# Fitting an antibody to an acidic site on a DUF3221 protein

How does an antibody grip a surface where carboxylates lie beside greasy side chains? This site on a DUF3221 domain-containing protein from Eubacteriales mixes glutamates and an aspartate with valines, leucines, a tyrosine and a lysine. Covering nonpolar groups generally pays, whereas taking water from a charge costs energy unless a polar partner replaces it.

Target sequence: MAYGLINFFNDKNNVTFNAVIVEVKENSILVTPEEGSNELKSADLIVVSIREKTKIIDENKNKLAITDLKENQKVVIYYDGLIAESYPAQILNCHKIKLVS

Starting antibody Fv: VH: DVQLQESGPSLVKPSQTLSLTCSVTGDDVRFFPWSWIRKFPGNRLEYMGFVDPSDGADYNPSLKSRISITRDTSKNQYYLDLNSVTTEDTATYYCANLNRRYWGQGTLVTVSA VL: DIVLTQSPATLSVTPGNSVSLSCRASQSVKTHLHWYQQKSHESPRLLIKYTSLSLSGIPSRFSGSGSGTDFTLSINSVETEDFGMYFCQQVRDLPYTFGGGTKLEIK

Predicted starting complex, target first:
Amino acid sequence: MAYGLINFFNDKNNVTFNAVIVEVKENSILVTPEEGSNELKSADLIVVSIREKTKIIDENKNKLAITDLKENQKVVIYYDGLIAESYPAQILNCHKIKLVS
Amino acid sequence: DVQLQESGPSLVKPSQTLSLTCSVTGDDVRFFPWSWIRKFPGNRLEYMGFVDPSDGADYNPSLKSRISITRDTSKNQYYLDLNSVTTEDTATYYCANLNRRYWGQGTLVTVSA
Amino acid sequence: DIVLTQSPATLSVTPGNSVSLSCRASQSVKTHLHWYQQKSHESPRLLIKYTSLSLSGIPSRFSGSGSGTDFTLSINSVETEDFGMYFCQQVRDLPYTFGGGTKLEIK
């Protein structure tokens, strides 16, 4: 029951999109959604906050640090589906970033 | 399916205010920044500024004392007001959403006595 | 303001040949550099965003490279519809300035 509940919450708040890193900052990354993503319809430039709870992994699920991320890398952003409407736009509740290239 | 269309006067006298409207169809001026860009004779492009979703505005410092960019979300329009124009403001004016790759077709404004 | 210097001002090329257009920034813009095409009597068209990122509907013969202060737009096997003006724009710091343009014309 507890395991199913955890997965259920993650599925409900586990919206994803592919993006390219434009810039890596101290506690955030600036990304642009890849062509075809729904997020591109809302914002071409998004700052993704990286907090204590934000997991950064590679495709083999190895843990990474923000210092392992670099501009031009492709990532998958996992977040709660909420994008704050500023310029750049903001994702405040990202729980996972997966490096794919 | 998105269209941006500039409208306003084609001739403005020096010292007057140039006022242009951008009408947007197929998209919503509440989202993304919406900008004004002008092209001078001789093919020089100048970024003038934008209005963003929070009703903030960012202006080219060279224009900051005389430019205003505003929007009306109920009409799905946004506006350029440029005060105290001179003949050096003669240009083709474009409205644009640079993030979504949409530009209006441009409107030539001549500043002449 | 960040000044963008494009060179050459005019580039004459025979269709089928490849060309490179240069954009140099007065200070680093990291990767925040866009390329536009503008044909006569048309609005600018975004070709490449953030230095090297491809866009839907843009032919693959267009590519971008560079970082910091030196940027290149490459056109592999130029086609007759490619002739016109090309502009770079930096989007790192306000104001988001444009380069002076390169005219690509038939040789």

H: and L: mark the binder's heavy and light chains, and unprefixed residues belong to the target. Numbering runs sequentially along each chain. All structures and outcomes here are computed predictions, not measurements.

In the starting design, the first running best, the heavy chain meets K41 through D44, E85 and Y87. The light chain covers V20, V22 and L45, and basic residues pair with E23 and E35.

## H:R101F/L:L53E

Is binding predicted to be tighter or looser after H:R101F/L:L53E?

Result: Much looser. In the running best, H:R101 of CDR-H3 forms a salt bridge with E35, and L:L53 of CDR-L2 rests against V20. The mutant cannot be placed reliably, so its contacts are unknown. Plausibly, a carboxylate suits V20 poorly, and a more negative binder suits this acidic site poorly.

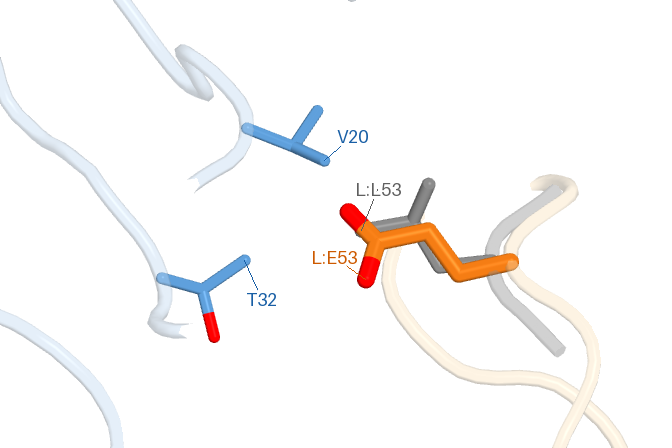
L:L53E near target V20 and T32, with the mutant laid onto the earlier pose; in close-ups the old side chain is gray, the new one orange and target residues blue. In every panel, a dashed line is a polar contact in that particular model; some don't hold up in repeat predictions, and the text doesn't count them.

## H:D52F/L:K30S

Does the H:D52F/L:K30S mutant enhance predicted binding?

Result: Yes, it does, and it becomes the running best. In CDR-H2, H:D52 only grazes Y87, whereas H:F52 lies against Y3, E85 and S86. In CDR-L1, L:K30S gives up a salt bridge with E23.

The pose shifts: H:S54 gains hydrogen bonds to E85 and L:Y96 meets Y87, while CDR-H1 loses contacts with A43, E85 and Y87. Replacing an acid near E85 with a broad ring probably helps, though the edits are not tested separately.

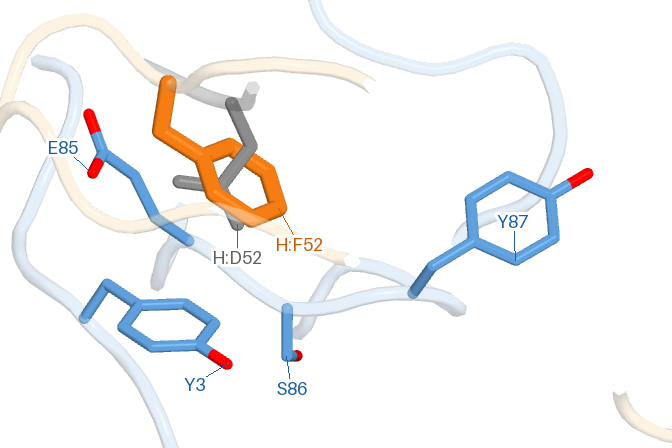
H:D52F with target Y3, E85, S86 and Y87, the old binder laid onto the new pose.

## H:A57M/L:K49Q

Hypothetically, would H:A57M/L:K49Q make predicted binding worse or better?

Result: Far worse. Beforehand, H:A57 of CDR-H2 brushes Y3, and framework residue L:K49 lies against T32 and hydrogen-bonds to it. No dependable pose emerges for the mutant. Methionine may crowd its surroundings, or glutamine may lack a useful positive charge.

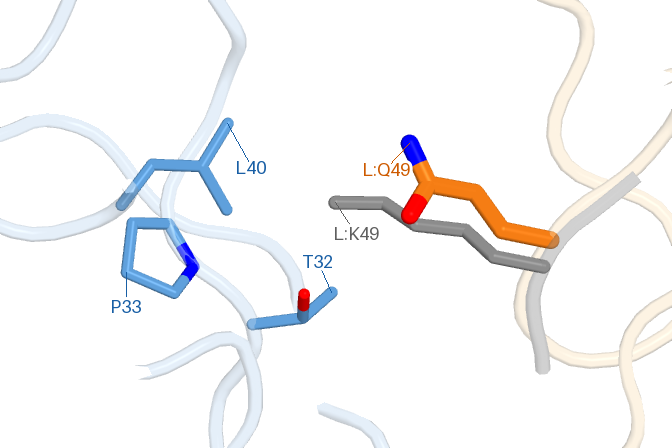
L:K49Q with target T32, P33 and L40, the mutant laid onto the earlier pose.

## H:F52K/H:P53K

Tighter or looser modelled binding after H:F52K/H:P53K?

Result: Much looser. In CDR-H2, H:K53 keeps the proline's contact with E85 and adds a salt bridge, but H:K52 loses the ring's contacts with Y3, E85 and S86. H:L98 replaces L:Y96 against Y87, and L:S56 loses its backbone hydrogen bond to E35. The new charge pair apparently cannot repay these losses.

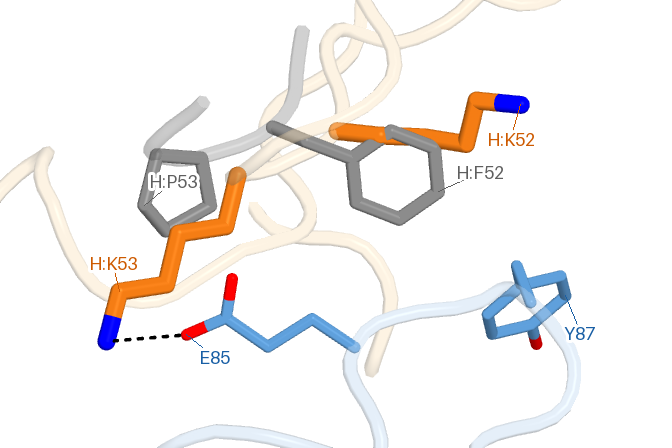
H:F52K/H:P53K with target E85 and Y87, the old binder laid onto the new pose.

## L:T31K/L:Y96F

Is the L:T31K/L:Y96F mutant expected to enhance binding?

Result: Yes, and both edits carry forward. L:T31 of CDR-L1 only skims V22 and E71, while the longer lysine forms a salt bridge with E71. In CDR-L3, L:F96 keeps the contact with Y87 without a hydroxyl. L:S30 gains a hydrogen bond to E23, and L:H32 trades V22 for L45. The salt bridge is a likely contributor, since it comes at little cost in existing contact.

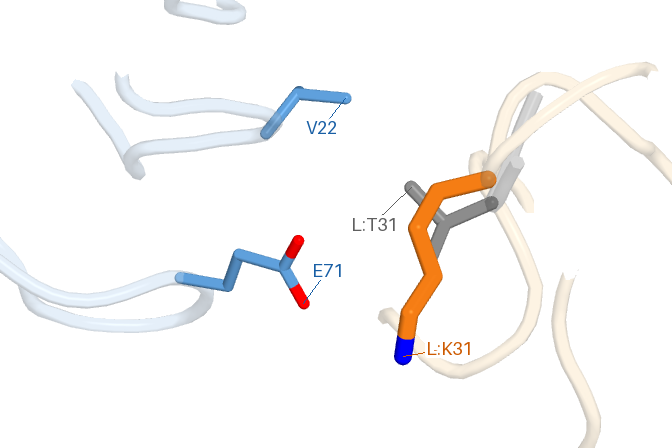
L:T31K with target V22 and E71.

## H:A57L/H:D58S

Would H:A57L/H:D58S make computed binding worse or better?

Result: Far worse. In CDR-H2, H:L57 keeps the backbone hydrogen bond that alanine now makes to Y3, and H:S58 loses the aspartate's faint touch on Y87. L:K49 also stops nestling against T32. These small changes do not explain so large a drop.

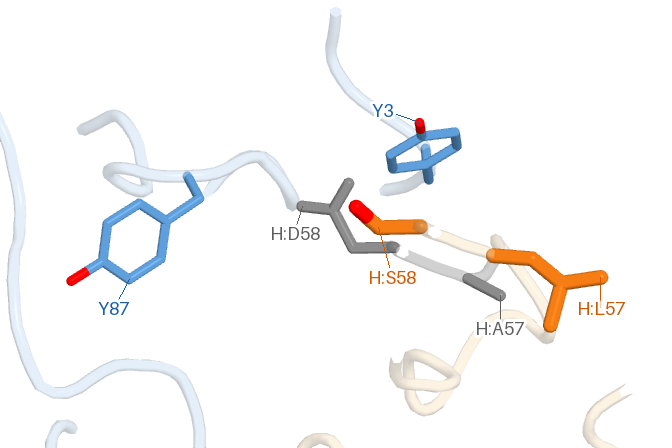
H:A57L/H:D58S with target Y3 and Y87.

## H:F32L/H:A57S

Tighter or looser predicted binding after H:F32L/H:A57S?

Result: Much looser. In CDR-H1, H:L32 keeps the phenylalanine's contact with K41 and adds S42. H:S57 loses the backbone hydrogen bond to Y3, and L:K49 fits less closely against T32. Losing the flat ring or disturbing CDR-H2 could each be responsible.

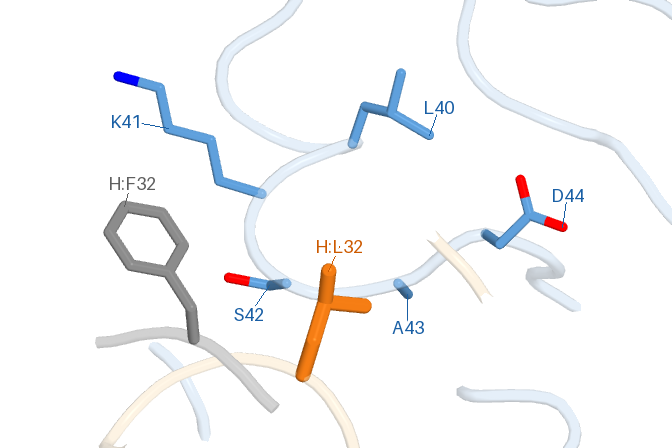
H:F32L with target L40 through D44.

## H:F32Y/L:H32L

Does the H:F32Y/L:H32L mutant enhance modelled binding?

Result: Yes, and it becomes the running best. Where H:F32 meets only K41, H:Y32 also covers L40 and makes a backbone-to-backbone hydrogen bond with K41. That bond does not use the new hydroxyl, which suggests that the loop settles differently.

In CDR-L1, L:H32L gives up a hydrogen bond to E23 but adds L30 to its contact with L45, a natural setting for leucine. Either edit may supply the gain. L:K49 again eases away from T32, so that change alone seems a poor explanation for earlier losses.

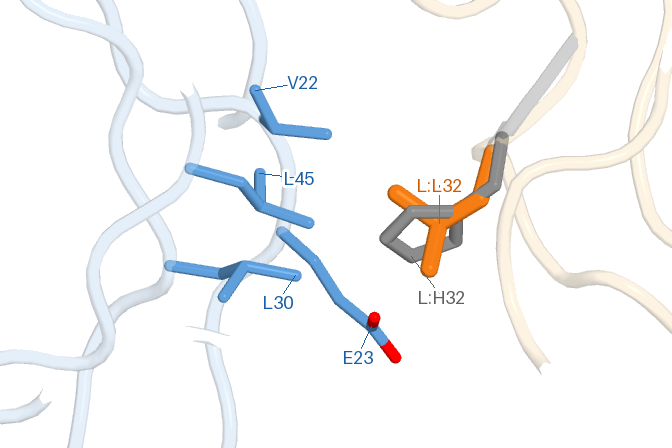
L:H32L with target V22, E23, L30 and L45.

## H:R101E/L:L53P

Hypothetically, would H:R101E/L:L53P leave predicted binding worse or better?

Result: Far worse. H:E101 loses the salt bridge with E35, and L:P53 leaves V20. The hydrogen bonds from L:K49 to T32 and from L:S56 to E35 also vanish. Proline may distort CDR-L2, and the reversed charge may repel E35.

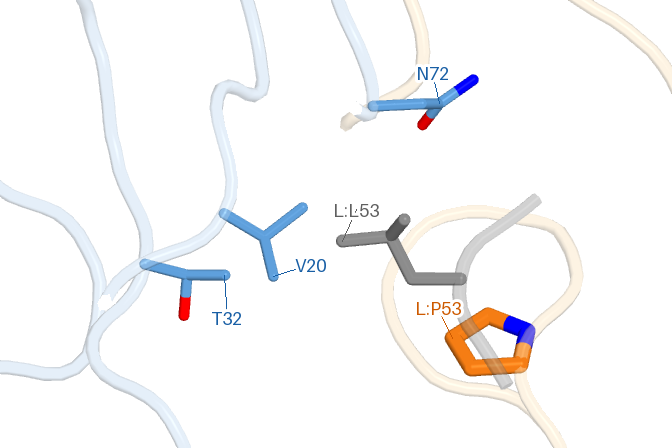
L:L53P with target V20, T32 and N72.

## H:F52W/H:P53W

Tighter or looser computed binding after H:F52W/H:P53W?

Result: Looser. H:W52 keeps E85 and S86 and adds Y87. Where H:P53 hardly reaches K41 and E85, H:W53 presses against I6, S42 and E85, hydrogen-bonding to the last. H:R100 gains L40, but L:L32 loses L30. Adjacent bulky rings may compromise the fit elsewhere, despite their added contact.

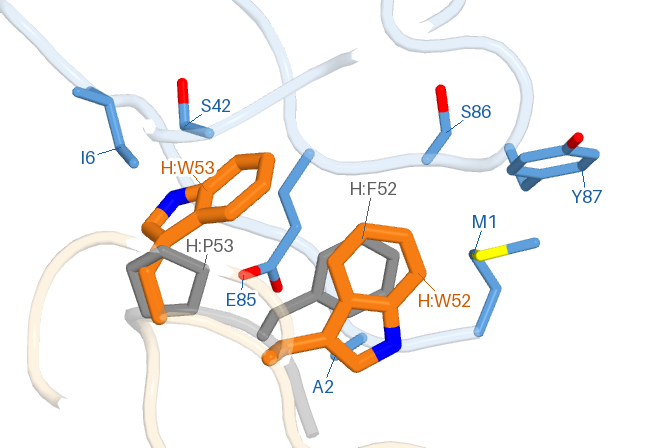
H:F52W/H:P53W with target residues including I6, S42, E85, S86 and Y87.

## H:P53N/L:Y50S

Does the H:P53N/L:Y50S mutant enhance predicted binding?

Result: No, it greatly reduces it. L:Y50 of CDR-L2 spans V22, T32 and L45 and hydrogen-bonds to D44, whereas serine retains only V22. L:K49 settles against T32 but loses the salt bridge with D44 that it has in the running best. H:N53 gains I6 and a backbone hydrogen bond to E85, apparently too little to replace a tyrosine serving both nonpolar and polar partners.

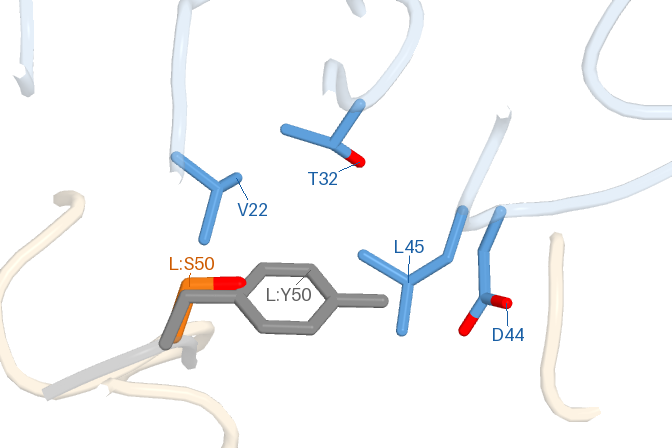
L:Y50S with target V22, T32, D44 and L45.

## H:Y32F/L:L32E

Would H:Y32F/L:L32E make modelled binding worse or better?

Result: Far worse. H:F32 lies along K41, S42 and A43, losing L40 and the backbone bond to K41. L:E32 keeps L30, loses L45 and brings its negative charge close to E23. Repulsion probably contributes, even though L:R92 gains a salt bridge with E23.

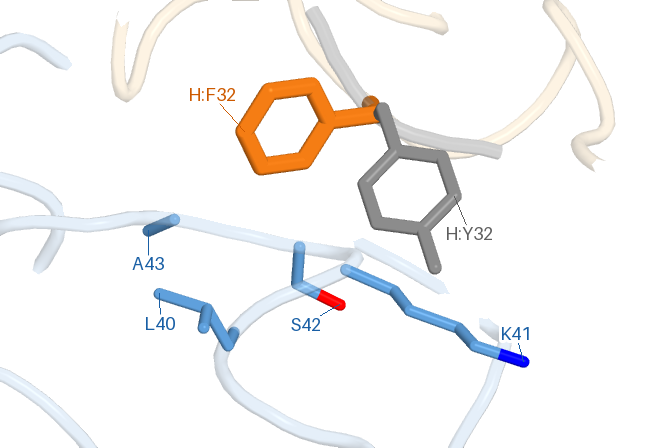
H:Y32F with target L40, K41, S42 and A43.

## H:A57H/L:L53S

Is tighter or looser binding expected after H:A57H/L:L53S?

Result: Much looser. Neither H:A57 nor H:H57 holds a steady target contact here. L:S53 merely grazes V20 and N72, where leucine sits firmly against V20. Lost nonpolar contact is the visible explanation, though histidine could have an indirect cost.

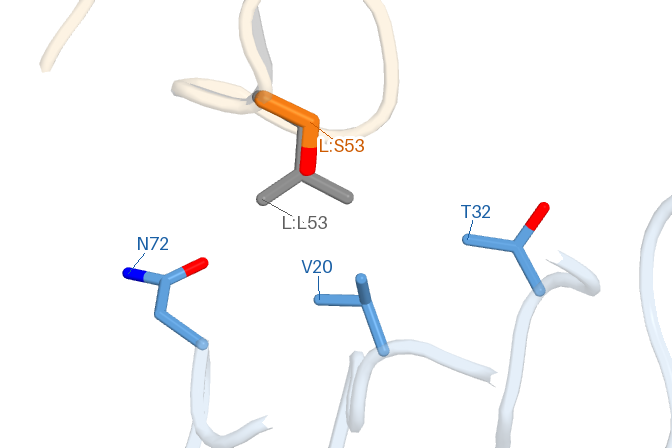
L:L53S with target V20, T32 and N72.

## H:Y32W/L:S56D

Does the H:Y32W/L:S56D mutant enhance computed binding?

Result: No, it reduces it. H:W32 meets S42 in place of L40 and K41, losing the backbone bond. In CDR-L2, L:D56 still touches E35 but replaces a hydrogen bond with a like charge. Both changes look unfavorable and seem to outweigh new contacts from H:P53 to E85 and from H:S54 to the Y3 backbone.

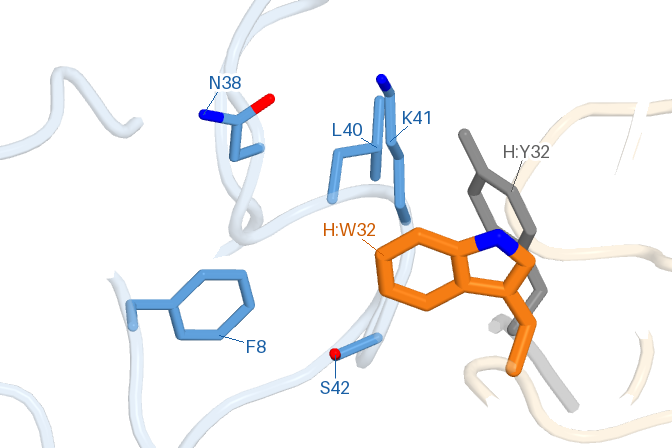
H:Y32W with target F8, N38, L40, K41 and S42.

## L:K49G/L:L53V

Hypothetically, would L:K49G/L:L53V make predicted binding worse or better?

Result: Far worse. Glycine loses the lysine's hydrogen bond to T32 and its salt bridge with D44. Valine is nonpolar but shorter than leucine, and only skims V20 and N72. Reach may matter at both positions.

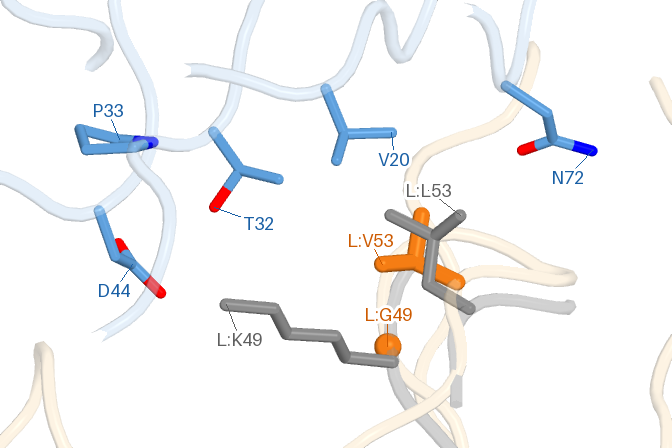
L:K49G/L:L53V with target V20, T32, P33, D44 and N72.

## H:Y32L/L:L55F

Tighter or looser modelled binding after H:Y32L/L:L55F?

Result: Looser. H:L32 touches K41 and S42 but loses L40 and the backbone bond, while H:P53 gains E85. In CDR-L2, L:F55 scarcely reaches E35, just like the leucine before it. The missing tyrosine is therefore the likelier cause.

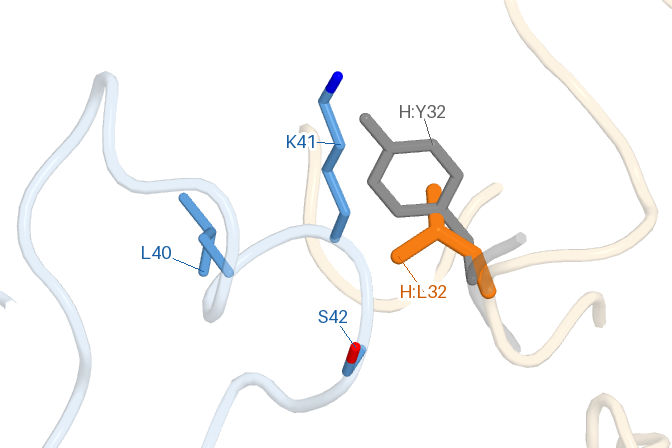
H:Y32L with target L40, K41 and S42.

## H:R101N/L:S56A

Does the H:R101N/L:S56A mutant enhance predicted binding?

Result: No, it is essentially unaltered, and the running best stays. H:N101 loses the salt bridge with E35, while L:A56 hydrogen-bonds to E35 through its backbone in place of the serine's bond. The bridge thus seems dispensable, perhaps because water substitutes for it. This casts more suspicion on the L:L53 edits that earlier accompany changes to H:R101.

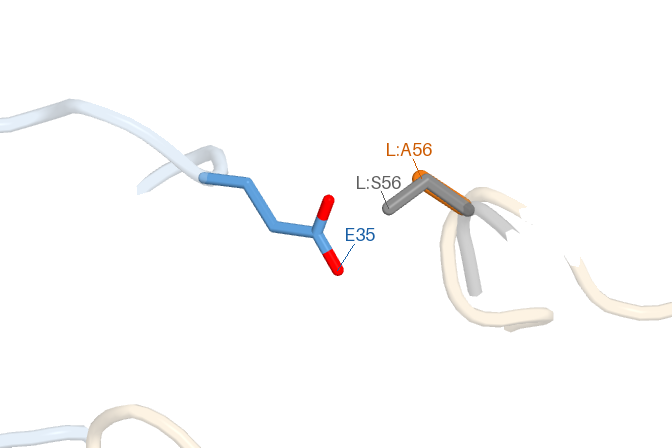
L:S56A with target E35.

## H:A57S/L:K49L

Would H:A57S/L:K49L make computed binding worse or better?

Result: Far worse. L:L49 only brushes T32, losing the lysine's bonds to T32 and D44. H:S57 gains a backbone hydrogen bond to Y3, while H:S54 loses its backbone bond to E85. H:R100 pairs with D44 and L:Y50 bonds to the D44 backbone, but these apparently cannot replace the lysine. The serine may share the blame.

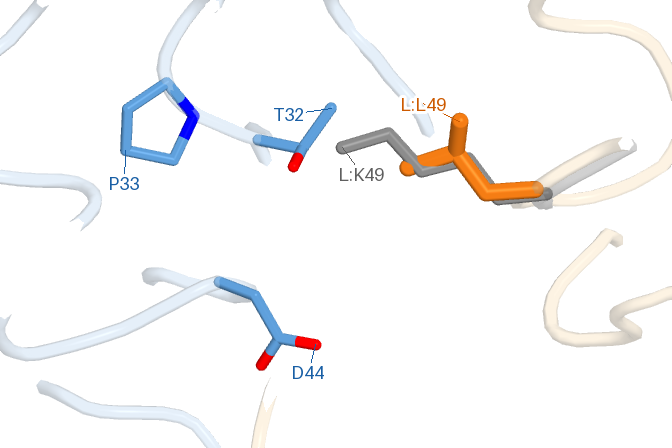
L:K49L with target T32, P33 and D44.

## H:F32Y/H:D52F/L:K30S/L:T31K/L:H32L/L:Y96F

The overall best design carries these edits. It has a confidently modelled interface and is predicted to bind far better than the start.

Final sequence: VH: DVQLQESGPSLVKPSQTLSLTCSVTGDDVRFYPWSWIRKFPGNRLEYMGFVFPSDGADYNPSLKSRISITRDTSKNQYYLDLNSVTTEDTATYYCANLNRRYWGQGTLVTVSA VL: DIVLTQSPATLSVTPGNSVSLSCRASQSVSKLLHWYQQKSHESPRLLIKYTSLSLSGIPSRFSGSGSGTDFTLSINSVETEDFGMYFCQQVRDLPFTFGGGTKLEIK

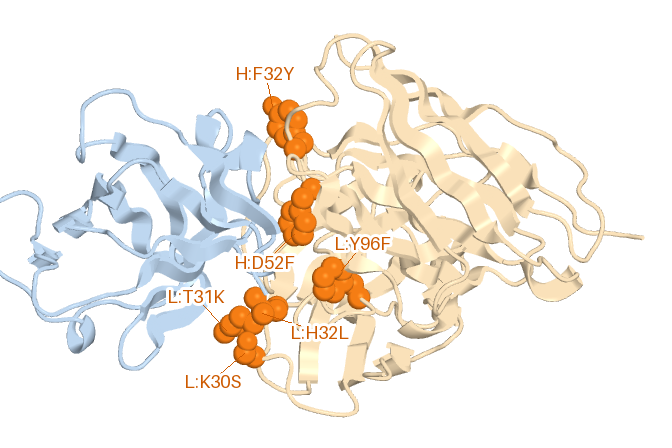
The whole final complex, with the target pale blue, the binder pale orange and side chains that differ from the start as orange spheres.

## What this target wants

The predictions favor aromatic rings at several anchors: H:Y32 against L40 and K41, H:F52 against E85 and S86, L:F96 against Y87, and L:Y50 across V22, T32 and L45. They favor leucines on the nonpolar patches, with L:L32 on L30 and L45, and L:L53 on V20.

Positive charge appears useful in particular places, with L:K49 reaching T32 and D44 and L:K31 reaching E71. The salt bridges to E23 and E35 seem expendable, and small hydrogen-bonding residues such as L:S30 and H:S54 serve E23 and E85.

The predictions argue against acids beside E23 or E35, shortening L:Y50, replacing L:K49 or L:L53, and putting tryptophan or lysine at H:F52 and H:P53 together. Every mutant that enlarges H:A57 also fares far worse, for reasons the contacts leave unclear. Because all edits come in pairs, each preference at a single position remains an inference.